Designing a minibinder against a Flavobacteriaceae histidine kinase

The binder covers a surface of a Flavobacteriaceae histidine kinase where an aspartate-rich helix lies beside loops bearing polar and hydrophobic side chains. The binder is a 63-residue miniprotein with three helices. All structures and binding outcomes here come from computation rather than experiment.

Target sequence: MTDLTIFYTDDDEDDLNIFTDAVESIPEKIQLLTYTGGEKLLDAIYNPPPTPHMVFLDLNMPGKNGFDVLSELRNSGENNIPVIIFSTSSEPGIIEKCRFLGANLFITKPILMKDIVKSIQHALAINWKEFVPNSNNFVYKA

Starting binder sequence: MRRQLAKALRKLQRTGSEEDREIAIEAVEDFLDYLARRGRSERMFQRYKPLLRRIAAAIEAAQ

Modelled complex:
Amino acid sequence: MTDLTIFYTDDDEDDLNIFTDAVESIPEKIQLLTYTGGEKLLDAIYNPPPTPHMVFLDLNMPGKNGFDVLSELRNSGENNIPVIIFSTSSEPGIIEKCRFLGANLFITKPILMKDIVKSIQHALAINWKEFVPNSNNFVYKA
Amino acid sequence: MRRQLAKALRKLQRTGSEEDREIAIEAVEDFLDYLARRGRSERMFQRYKPLLRRIAAAIEAAQ
């Protein structure tokens, strides 16, 4: 059995650690790699192994922010890796920008640990090969 | 994490509801559990202490 590989990028070390704790509570075998910035994430994607099955991406990072990362990933010739935005933002303009730029799913960062776990499990349950984002399915809020 | 805790505080202050009170309590418990697991009690606690105090006060006020 091949383990699922998830990359998560966020400049907030507490959020990285809390996400790690949430993944460890999930019964499936997941290889989680965390990155503190967009450039480190992109370097990891462009220098496999491992190749992620999906990427969780914070928007508000210094330097290369989540929009920059998303744009660069979608402008690369080989990239169809599912990108899940994981952000405290909930403004409709930001959400639509992420969808336009090619994100597959937008998750509003939950407050509670149990809801972080649910959010990760939701993403794990998606068949990304068949998932087409639209106004009804693009945003998940636990 | 700071933004999520602040968001919970502001919502509880605005609504005063039992649901938002319970969410705020659980959020503080989750955060304290996180600190205990990671062994970051002193420096991290001091950084978050003003916000945690404000949340505790809002929880008490909503009873």
């Amino acid at each position: 059995m091949t383990d699922l590989t998830i990359f998560y990028t966020d400049d907030d070390e507490d959020d990285l650690n809390i996400f790690t704790d949430a993944v460890e509570s999930i019964p499936e075998k997941i290889q989680l790699l965390t990155y503190t910035g967009g450039e480190k994430l992109l370097d990891a994607i462009y220098n496999p192994p491992p190749t992620p099955h999906m990427v969780f991406l914070d928007l508000n990072m210094p330097g290369k922010n989540g929009f920059d990362v998303l744009s660069e990933l979608r402008n690369s010739g080989e990239n169809n890796i599912p990108v899940i935005i994981f952000s405290t933002s909930s403004e409709p303009g930001i959400i639509e920008k992420c969808r336009f730029l090619g994100a597959n799913l937008f998750i509003t960062k939950p407050i509670l640990m149990k809801d972080i776990v649910k959010s990760i499990q939701h993403a794990l349950a998606i068949n990304w090969k068949e998932f087409v984002p639209n106004s009804n399915n693009f945003v998940y809020k636990a | 994490m700071r933004r999520q805790l602040a968001k919970a505080l502001r919502k509880l202050q605005r609504t005063g509801s039992e649901e938002d009170r319970e969410i705020a309590i659980e959020a503080v418990e989750d955060f304290l559990d996180y600190l205990a697991r990671r062994g970051r009690s002193e420096r991290m606690f001091q950084r978050y202490k003003p916000l945690l105090r404000r949340i505790a006060a809002a929880i008490e006020a909503a009873q």

Each variant is made from the best design so far, called the parent, and is compared with it. All substitutions are in the binder.

1. Problem: How does the starting design respond to p.Met1Arg at its N-terminus, together with p.Met44Gly and p.Arg47Lys in helix 3? Solution: The variant ranks far worse and is discarded. In the parent, Met1 rests against target Ile18 and hydrogen-bonds through its backbone to target Asp12 and Asp15. Met44 touches target Asp14, with which Arg47 forms a salt bridge. The variant cannot be placed reliably on the target, so its contacts are unknown. Lost hydrophobic packing may contribute, but no single substitution can be blamed.

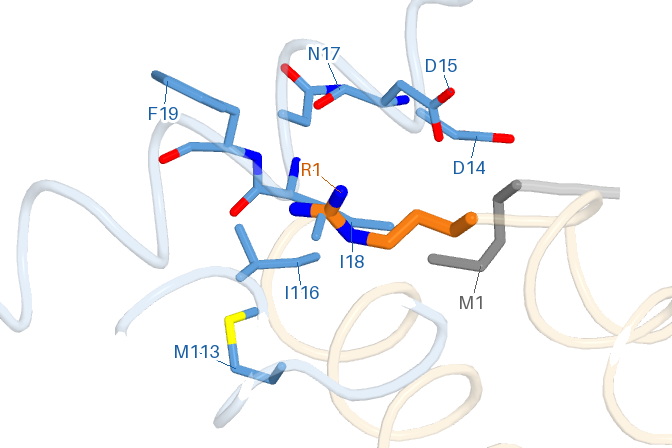
The p.Met1Arg substitution is laid onto the parent's pose, with the old side chain gray, the new one orange and target residues, including Asp15 and Ile18, blue. Throughout, dashed lines are the polar contacts of just the one model drawn; the discussion ignores those that don't recur across predictions.

2. Problem: What follows from p.Gln4Leu in helix 1 and p.Tyr34Ile in helix 2? Solution: Predicted affinity falls sharply, and the parent stays. Gln4 hydrogen-bonds to target Asp15 and lies against target Thr88 and Ile111, whereas leucine only grazes this region. Ile34 keeps the tyrosine's contact with target Ile18 but lacks its hydrogen bonds to target Asp14 and Asn17. Neither new side chain can form hydrogen bonds, which suggests that hydrocarbon alone is insufficient at one or both positions.

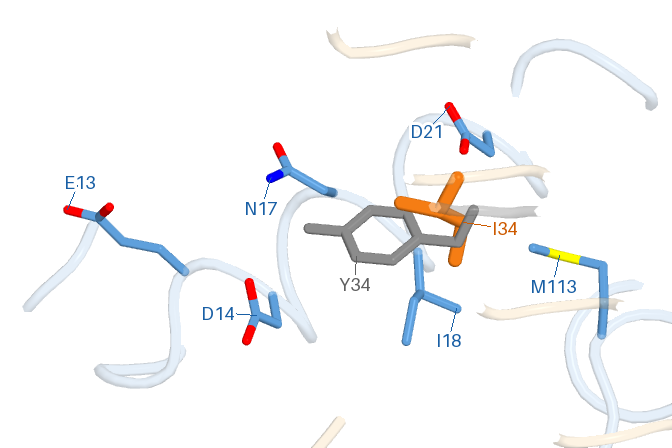
The p.Tyr34Ile substitution is shown with target Asp14, Asn17, Ile18, Asp21 and Met113.

3. Problem: How does p.Gln4Leu fare alongside p.Arg40Trp, in the loop after helix 2, and p.Tyr48Asn in helix 3? Solution: Predicted binding is much weaker, so none is kept. Leu4 now nestles against target Ile18 and Ile111. However, target Asp14 loses its salt bridge with Arg40 and its hydrogen bond with Tyr48, and neither replacement makes lasting contact with the target. The leucine's packing apparently cannot make up for the lost polar interactions.

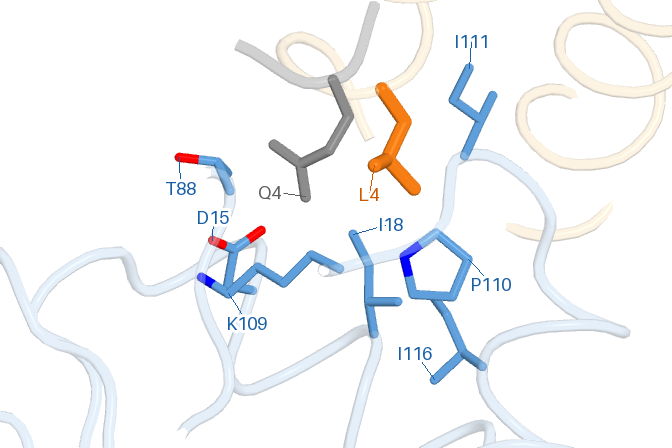
The p.Gln4Leu substitution appears with target Asp15, Ile18, Thr88 and Ile111.

4. Problem: What does p.Met1Ala do on its own? Solution: The modelled interface deteriorates, and methionine stays. Ala1 retains the backbone hydrogen bond to target Asp15 but loses the one to Asp12, along with the packing against target Ile18. Binder Gln4 also loses its bond to Asp15. A reasonable inference is that methionine's long, nonpolar side chain helps seat the N-terminus by reaching a surface that a methyl group cannot.

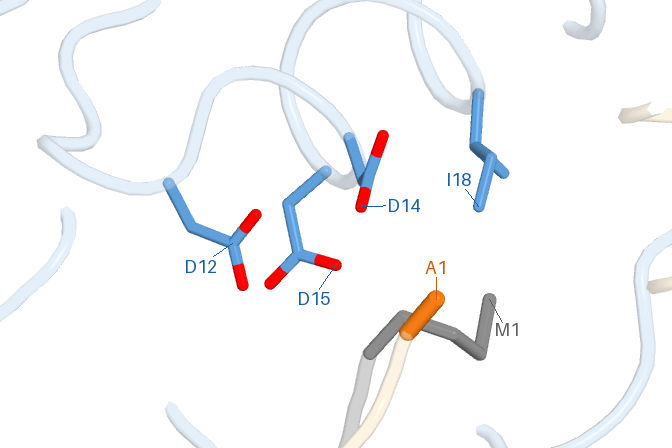
The p.Met1Ala substitution is drawn with target Asp12, Asp14, Asp15 and Ile18.

5. Problem: What is the effect of p.Ala27Gly in helix 2 with p.Met44Phe in helix 3? Solution: This variant ranks better and becomes the parent. Position 27 only brushes target Ile111 and Leu112 before and after, and Phe44 lies against target Asp14 as methionine did. Elsewhere, binder Met1, Arg3 and Gln4 gain packing against target Ile111, Asn60 and Lys109, respectively, while binder Ala8 leaves Ile111. The hydrogen bonds from Met1 to target Asp12 and from Gln4 to target Asp15 disappear, so neither seems essential. The benefit may come from a resettling of helix 1, but cannot be assigned to either substitution.

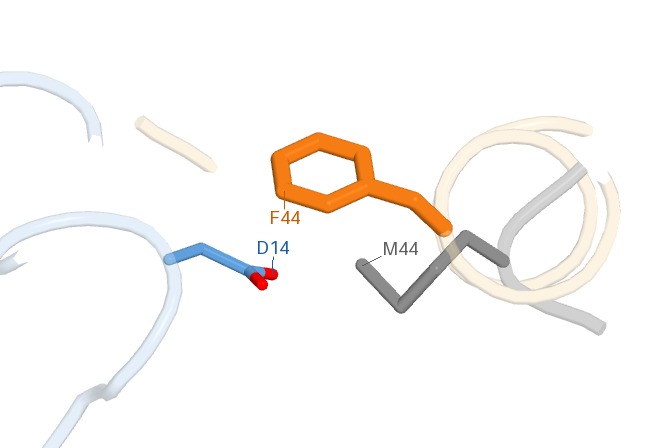
The p.Met44Phe substitution is shown beside target Asp14.

6. Problem: How does p.Ala24Leu in helix 2 affect the design? Solution: Predicted affinity rises, and Leu24 is carried forward. Neither alanine nor leucine has a persistent target contact here. Binder Arg3 gains a salt bridge to target Asp58 and a hydrogen bond to the backbone of target Asn60, while binder Gln4 and Leu5 lose packing against target Ile111. The effect is presumably indirect, with the larger side chain perhaps adjusting how the binder's helices fit together.

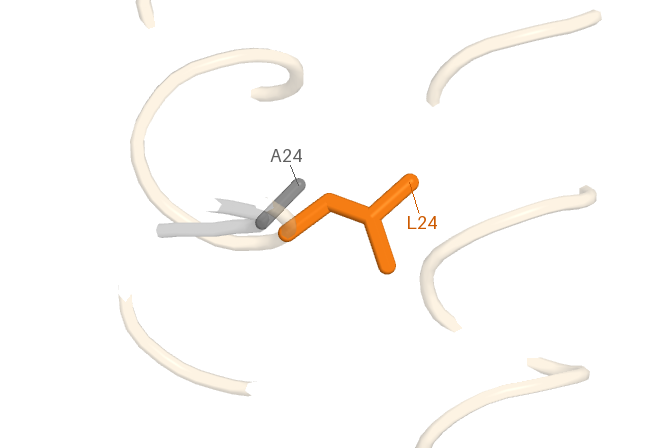
The p.Ala24Leu substitution is shown with no target residue near enough to draw.

7. Problem: What happens with p.Asp30Ser in helix 2 and p.Arg47Tyr in helix 3? Solution: Predicted binding is weaker, and the parent is retained. Asp30 fits against target Leu112 and Met113 and hydrogen-bonds to the Met113 backbone, whereas the shorter serine scarcely reaches Met113. Tyr47, lacking a positive charge, gives up the salt bridge to target Asp14. Binder Tyr34 also switches its hydrogen bond from target Asp21, its partner in this parent, to Asp14. Either substitution could account for the decline.

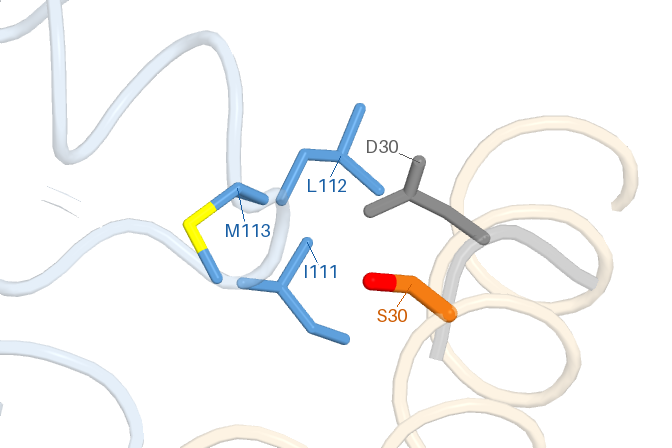
The p.Asp30Ser substitution appears with target Ile111, Leu112 and Met113.

8. Problem: Where does a variant with p.Leu12Tyr in helix 1, p.Arg40Lys in the loop and p.Tyr48Phe in helix 3 rank? Solution: It ranks worse and is set aside. Position 12 engages the target in neither form. Arg40 by now forms a salt bridge with target Asp21 and touches target Asn17, and lysine preserves only the bridge. Phe48 still lies against target Asp14 but has no hydroxyl to bond with it. Binder Arg3 also loses its hydrogen bond to target Asn60. These losses may add up, although their separate costs are unknown.

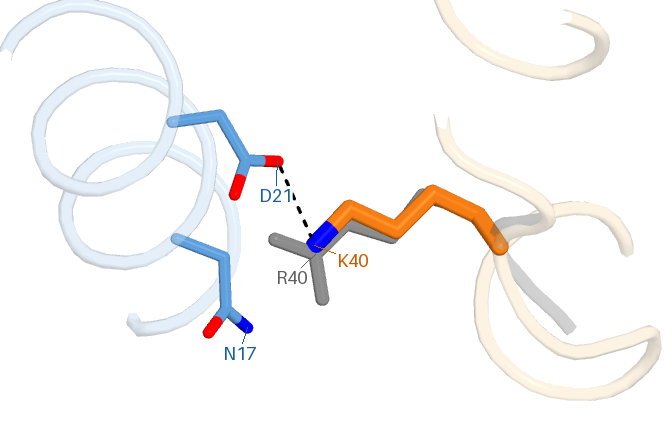
The p.Arg40Lys substitution is drawn with target Asn17 and Asp21.

9. Problem: What results from p.Arg43Tyr, p.Phe44Met and p.Arg47Lys, all in helix 3? Solution: The modelled interface deteriorates, so the parent stands. Position 43 has no stable target partner before or after. Met44 keeps the phenylalanine's contact with target Asp14 but not with Ile18, and Lys47 maintains the salt bridge to Asp14. Nearby, binder Arg40 loses its bridge to target Asp21. These contacts do not single out a cause.

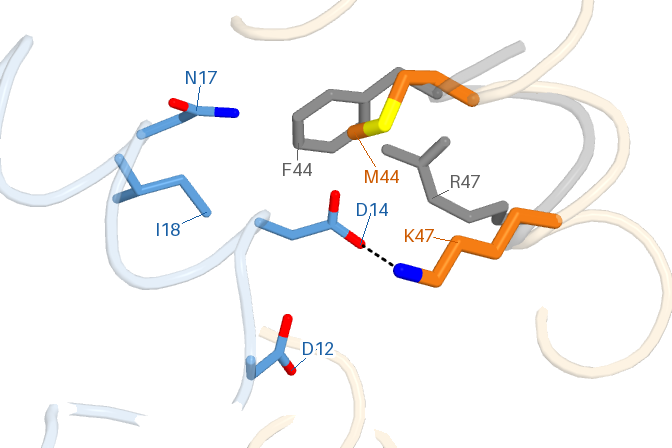
The p.Phe44Met and p.Arg47Lys substitutions are shown with target Asp12, Asp14, Asn17 and Ile18.

10. Problem: What results from p.Ala6Gln in helix 1 with p.Phe44Ile and p.Arg53Glu in helix 3? Solution: The modelled interface improves, and all three pass into the new parent. Positions 6 and 53 form no lasting target contacts, and Ile44 only skims target Asp14, where phenylalanine lay against both Asp14 and Ile18. Binder Gln4 and Leu5 regain packing against target Ile111, while Arg3 loses its bonds to target Asp58 and Asn60 and Arg40 leaves target Asn17. Better burial of the hydrophobic Ile111 may explain the gain. No substitution earns the credit alone, but an aromatic ring at position 44 appears dispensable.

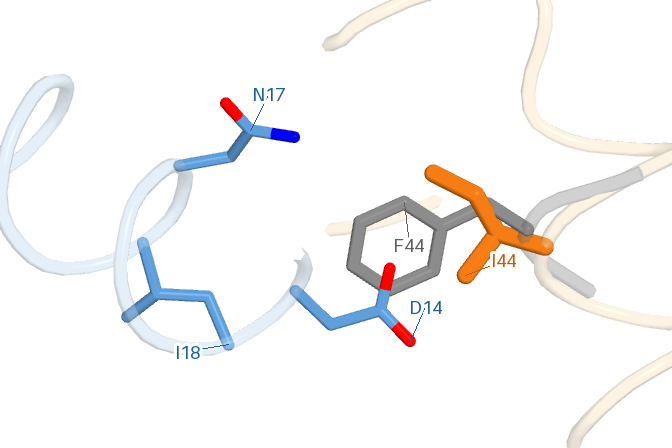
The p.Phe44Ile substitution appears with target Asp14, Asn17 and Ile18.

11. Problem: How does the design respond to p.Arg37Ser in helix 2? Solution: Predicted affinity is essentially unchanged, and the parent keeps arginine. Although Arg37 forms a salt bridge with target Asp21 in the starting design, it has no regular target partner in this parent, and neither does serine. That probably explains why removing the charge matters so little.

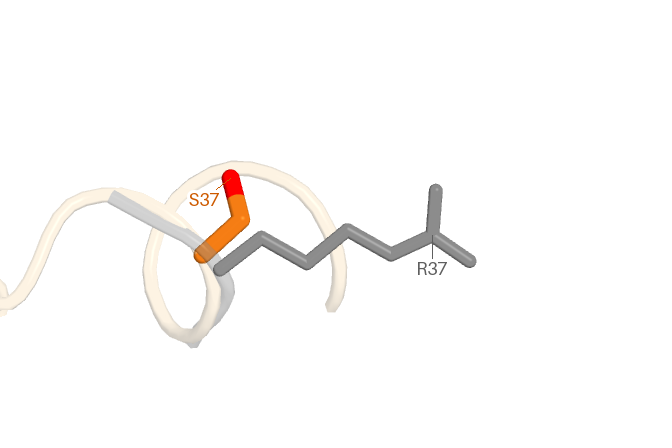
The p.Arg37Ser substitution is shown without target residues, as none is close enough to draw.

12. Problem: What do p.Arg43Tyr, p.Arg47Lys and p.Ile59Val do together in helix 3? Solution: The variant ranks worse and is dropped. Positions 43 and 59 make no sustained target contact in either design. Lys47 still pairs with target Asp14, and binder Arg40 even gains a bridge to target Asp21, so the contacts do not explain the result. Variant 9 shares p.Arg43Tyr and p.Arg47Lys, which casts suspicion on that pair without separating them.

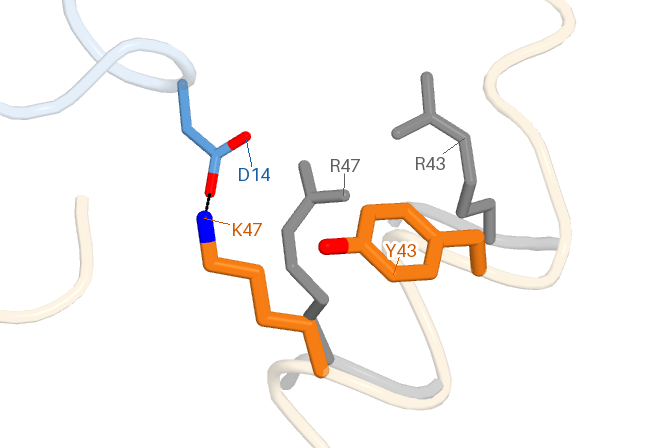
The p.Arg47Lys and p.Arg43Tyr substitutions are drawn with target Asp14.

13. Problem: What follows from p.Arg2His in helix 1 with p.Glu26Phe and p.Arg38Lys in helix 2? Solution: Predicted affinity falls steeply, and none is adopted. His2 makes glancing contact with target Ile18 and Ile111, where arginine had no settled partner. Phe26 loses most of the glutamate's contact with target Leu112, while Lys38 preserves the salt bridge to target Asp21. Binder Arg3 leaves target Asn60 and pairs with target Asp10, Asp11 and Asp58, and Gln4 loses its hydrogen bond to the backbone of target Pro110. Helix 1 may be seated less favorably despite the added salt bridges.

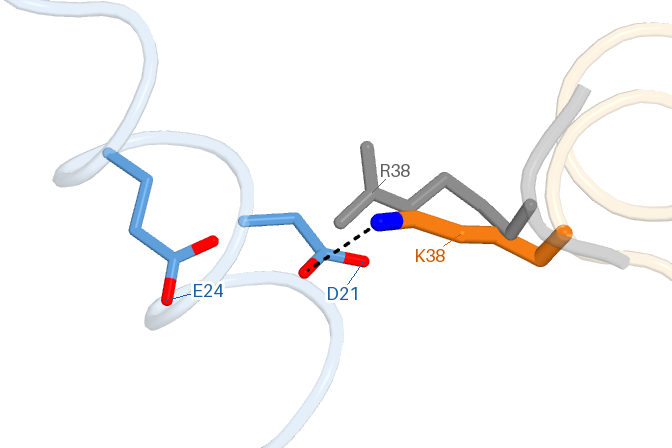
The p.Arg38Lys substitution appears with target Asp21 and Glu24.

14. Problem: What is the effect of p.Glu42Pro near the start of helix 3? Solution: The variant ranks about the same, so the parent remains. Neither residue holds a contact with the target. Binder Arg38 gains a salt bridge to target Glu24, and Arg40 engages target Asn17 and Asp21, without evident benefit. Proline is often tolerated in a helix's first turn, where its missing amide hydrogen is not needed, and that may apply here.

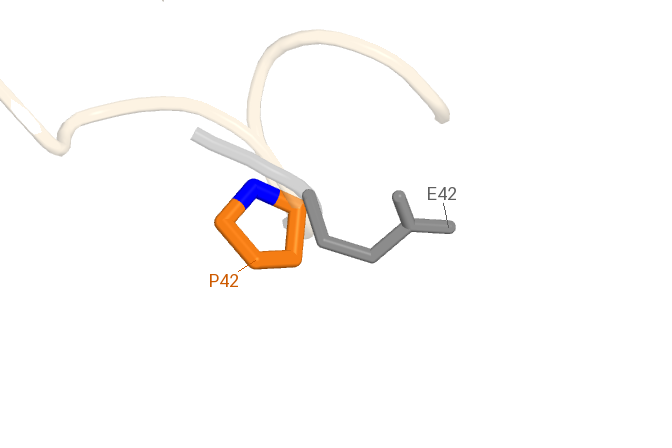
The p.Glu42Pro substitution is shown with no target residue within drawing distance.

15. Problem: How do p.Gln4Asp in helix 1 and p.Arg47Ser in helix 3 fare? Solution: Predicted binding is far weaker, and both are rejected. In the parent, Gln4 sits against target Thr88, Lys109 and Ile111 and hydrogen-bonds to the Pro110 backbone, while Arg47 pairs with target Asp14. The variant has no trustworthy bound arrangement to compare. Adding a negative charge and removing a positive one plausibly disfavors an approach to this acidic surface, and aspartate also lacks glutamine's reach and hydrogen-bond donor.

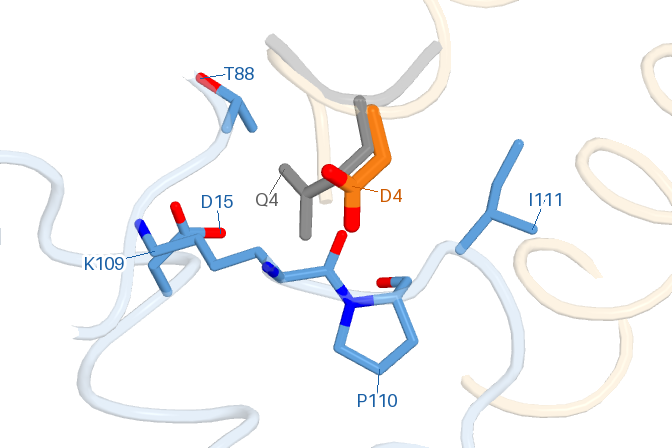
The p.Gln4Asp substitution is laid onto the parent's pose beside target Asp15, Thr88, Lys109, Pro110 and Ile111.

16. Problem: What does p.Tyr34Phe in helix 2 do on its own? Solution: The modelled interface deteriorates greatly, and tyrosine stays. Tyr34 lies against target Ile18, Asp21 and Met113 and hydrogen-bonds to Asp21. Phenylalanine instead touches target Asn17 and Ile18. Binder Asp30 also loses its packing against target Leu112 and Met113, and Gln4 its bond to target Pro110, while a new bridge from Arg37 to Asp21 does not compensate. Since only a hydroxyl is removed, that group probably anchors the ring and helps align the wider interface.

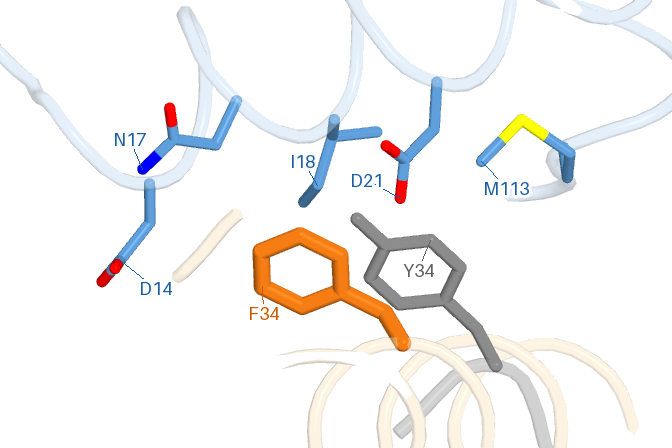
The p.Tyr34Phe substitution is drawn with target Asp14, Asn17, Ile18, Asp21 and Met113.

The best design overall is variant 10, which ranks far better than the start and has a confidently predicted interface. Relative to the start, it carries p.Ala6Gln, p.Ala24Leu, p.Ala27Gly, p.Met44Ile and p.Arg53Glu. None of these residues makes more than light contact with the target, so their benefit is probably indirect.

Final binder sequence: MRRQLQKALRKLQRTGSEEDREILIEGVEDFLDYLARRGRSERIFQRYKPLLERIAAAIEAAQ

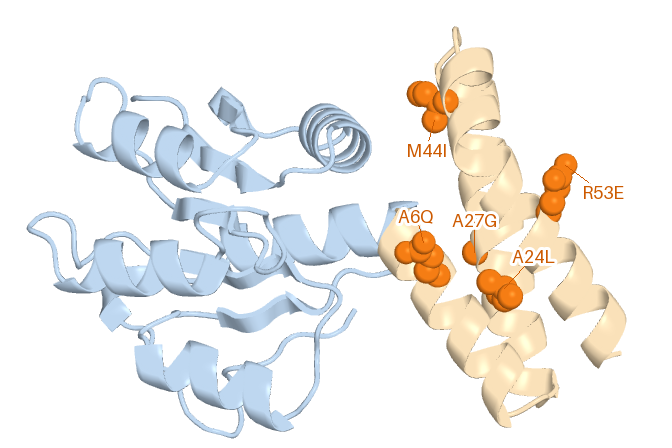
The final complex is shown with the target pale blue, the binder pale orange and the side chains that differ from the start as orange spheres.

Against this target, the predictions favor a binder that covers target Ile18, Ile111, Leu112 and Met113 while supplying polar partners to the nearby aspartates and backbone. At the binder's N-terminal end, they favor a long nonpolar side chain at position 1 and a glutamine at position 4 that both packs and hydrogen-bonds. Alongside these, binder Leu5 covers target Ile111, Arg3 lies against target Asn60 and Thr88, and Lys7 hydrogen-bonds to target Thr88 and Ser90, although no variant replaces those binder residues.

In helix 2, the clearest predicted preference is for tyrosine at position 34, with its hydroxyl bonded to target Asp21. Evidence from combined substitutions also supports keeping binder Glu26 against target Leu112, Asp30 at the target Met113 backbone and, in helix 3, Arg47 opposite target Asp14. A positive side chain at binder position 38 pairs with target Asp21.

The predictions argue against shortening Met1 to alanine or removing the Tyr34 hydroxyl and, less directly, against leucine or aspartate at position 4 and the replacement of Arg47. They also caution against assuming that a conservative substitution is harmless or that extra salt bridges bring a gain.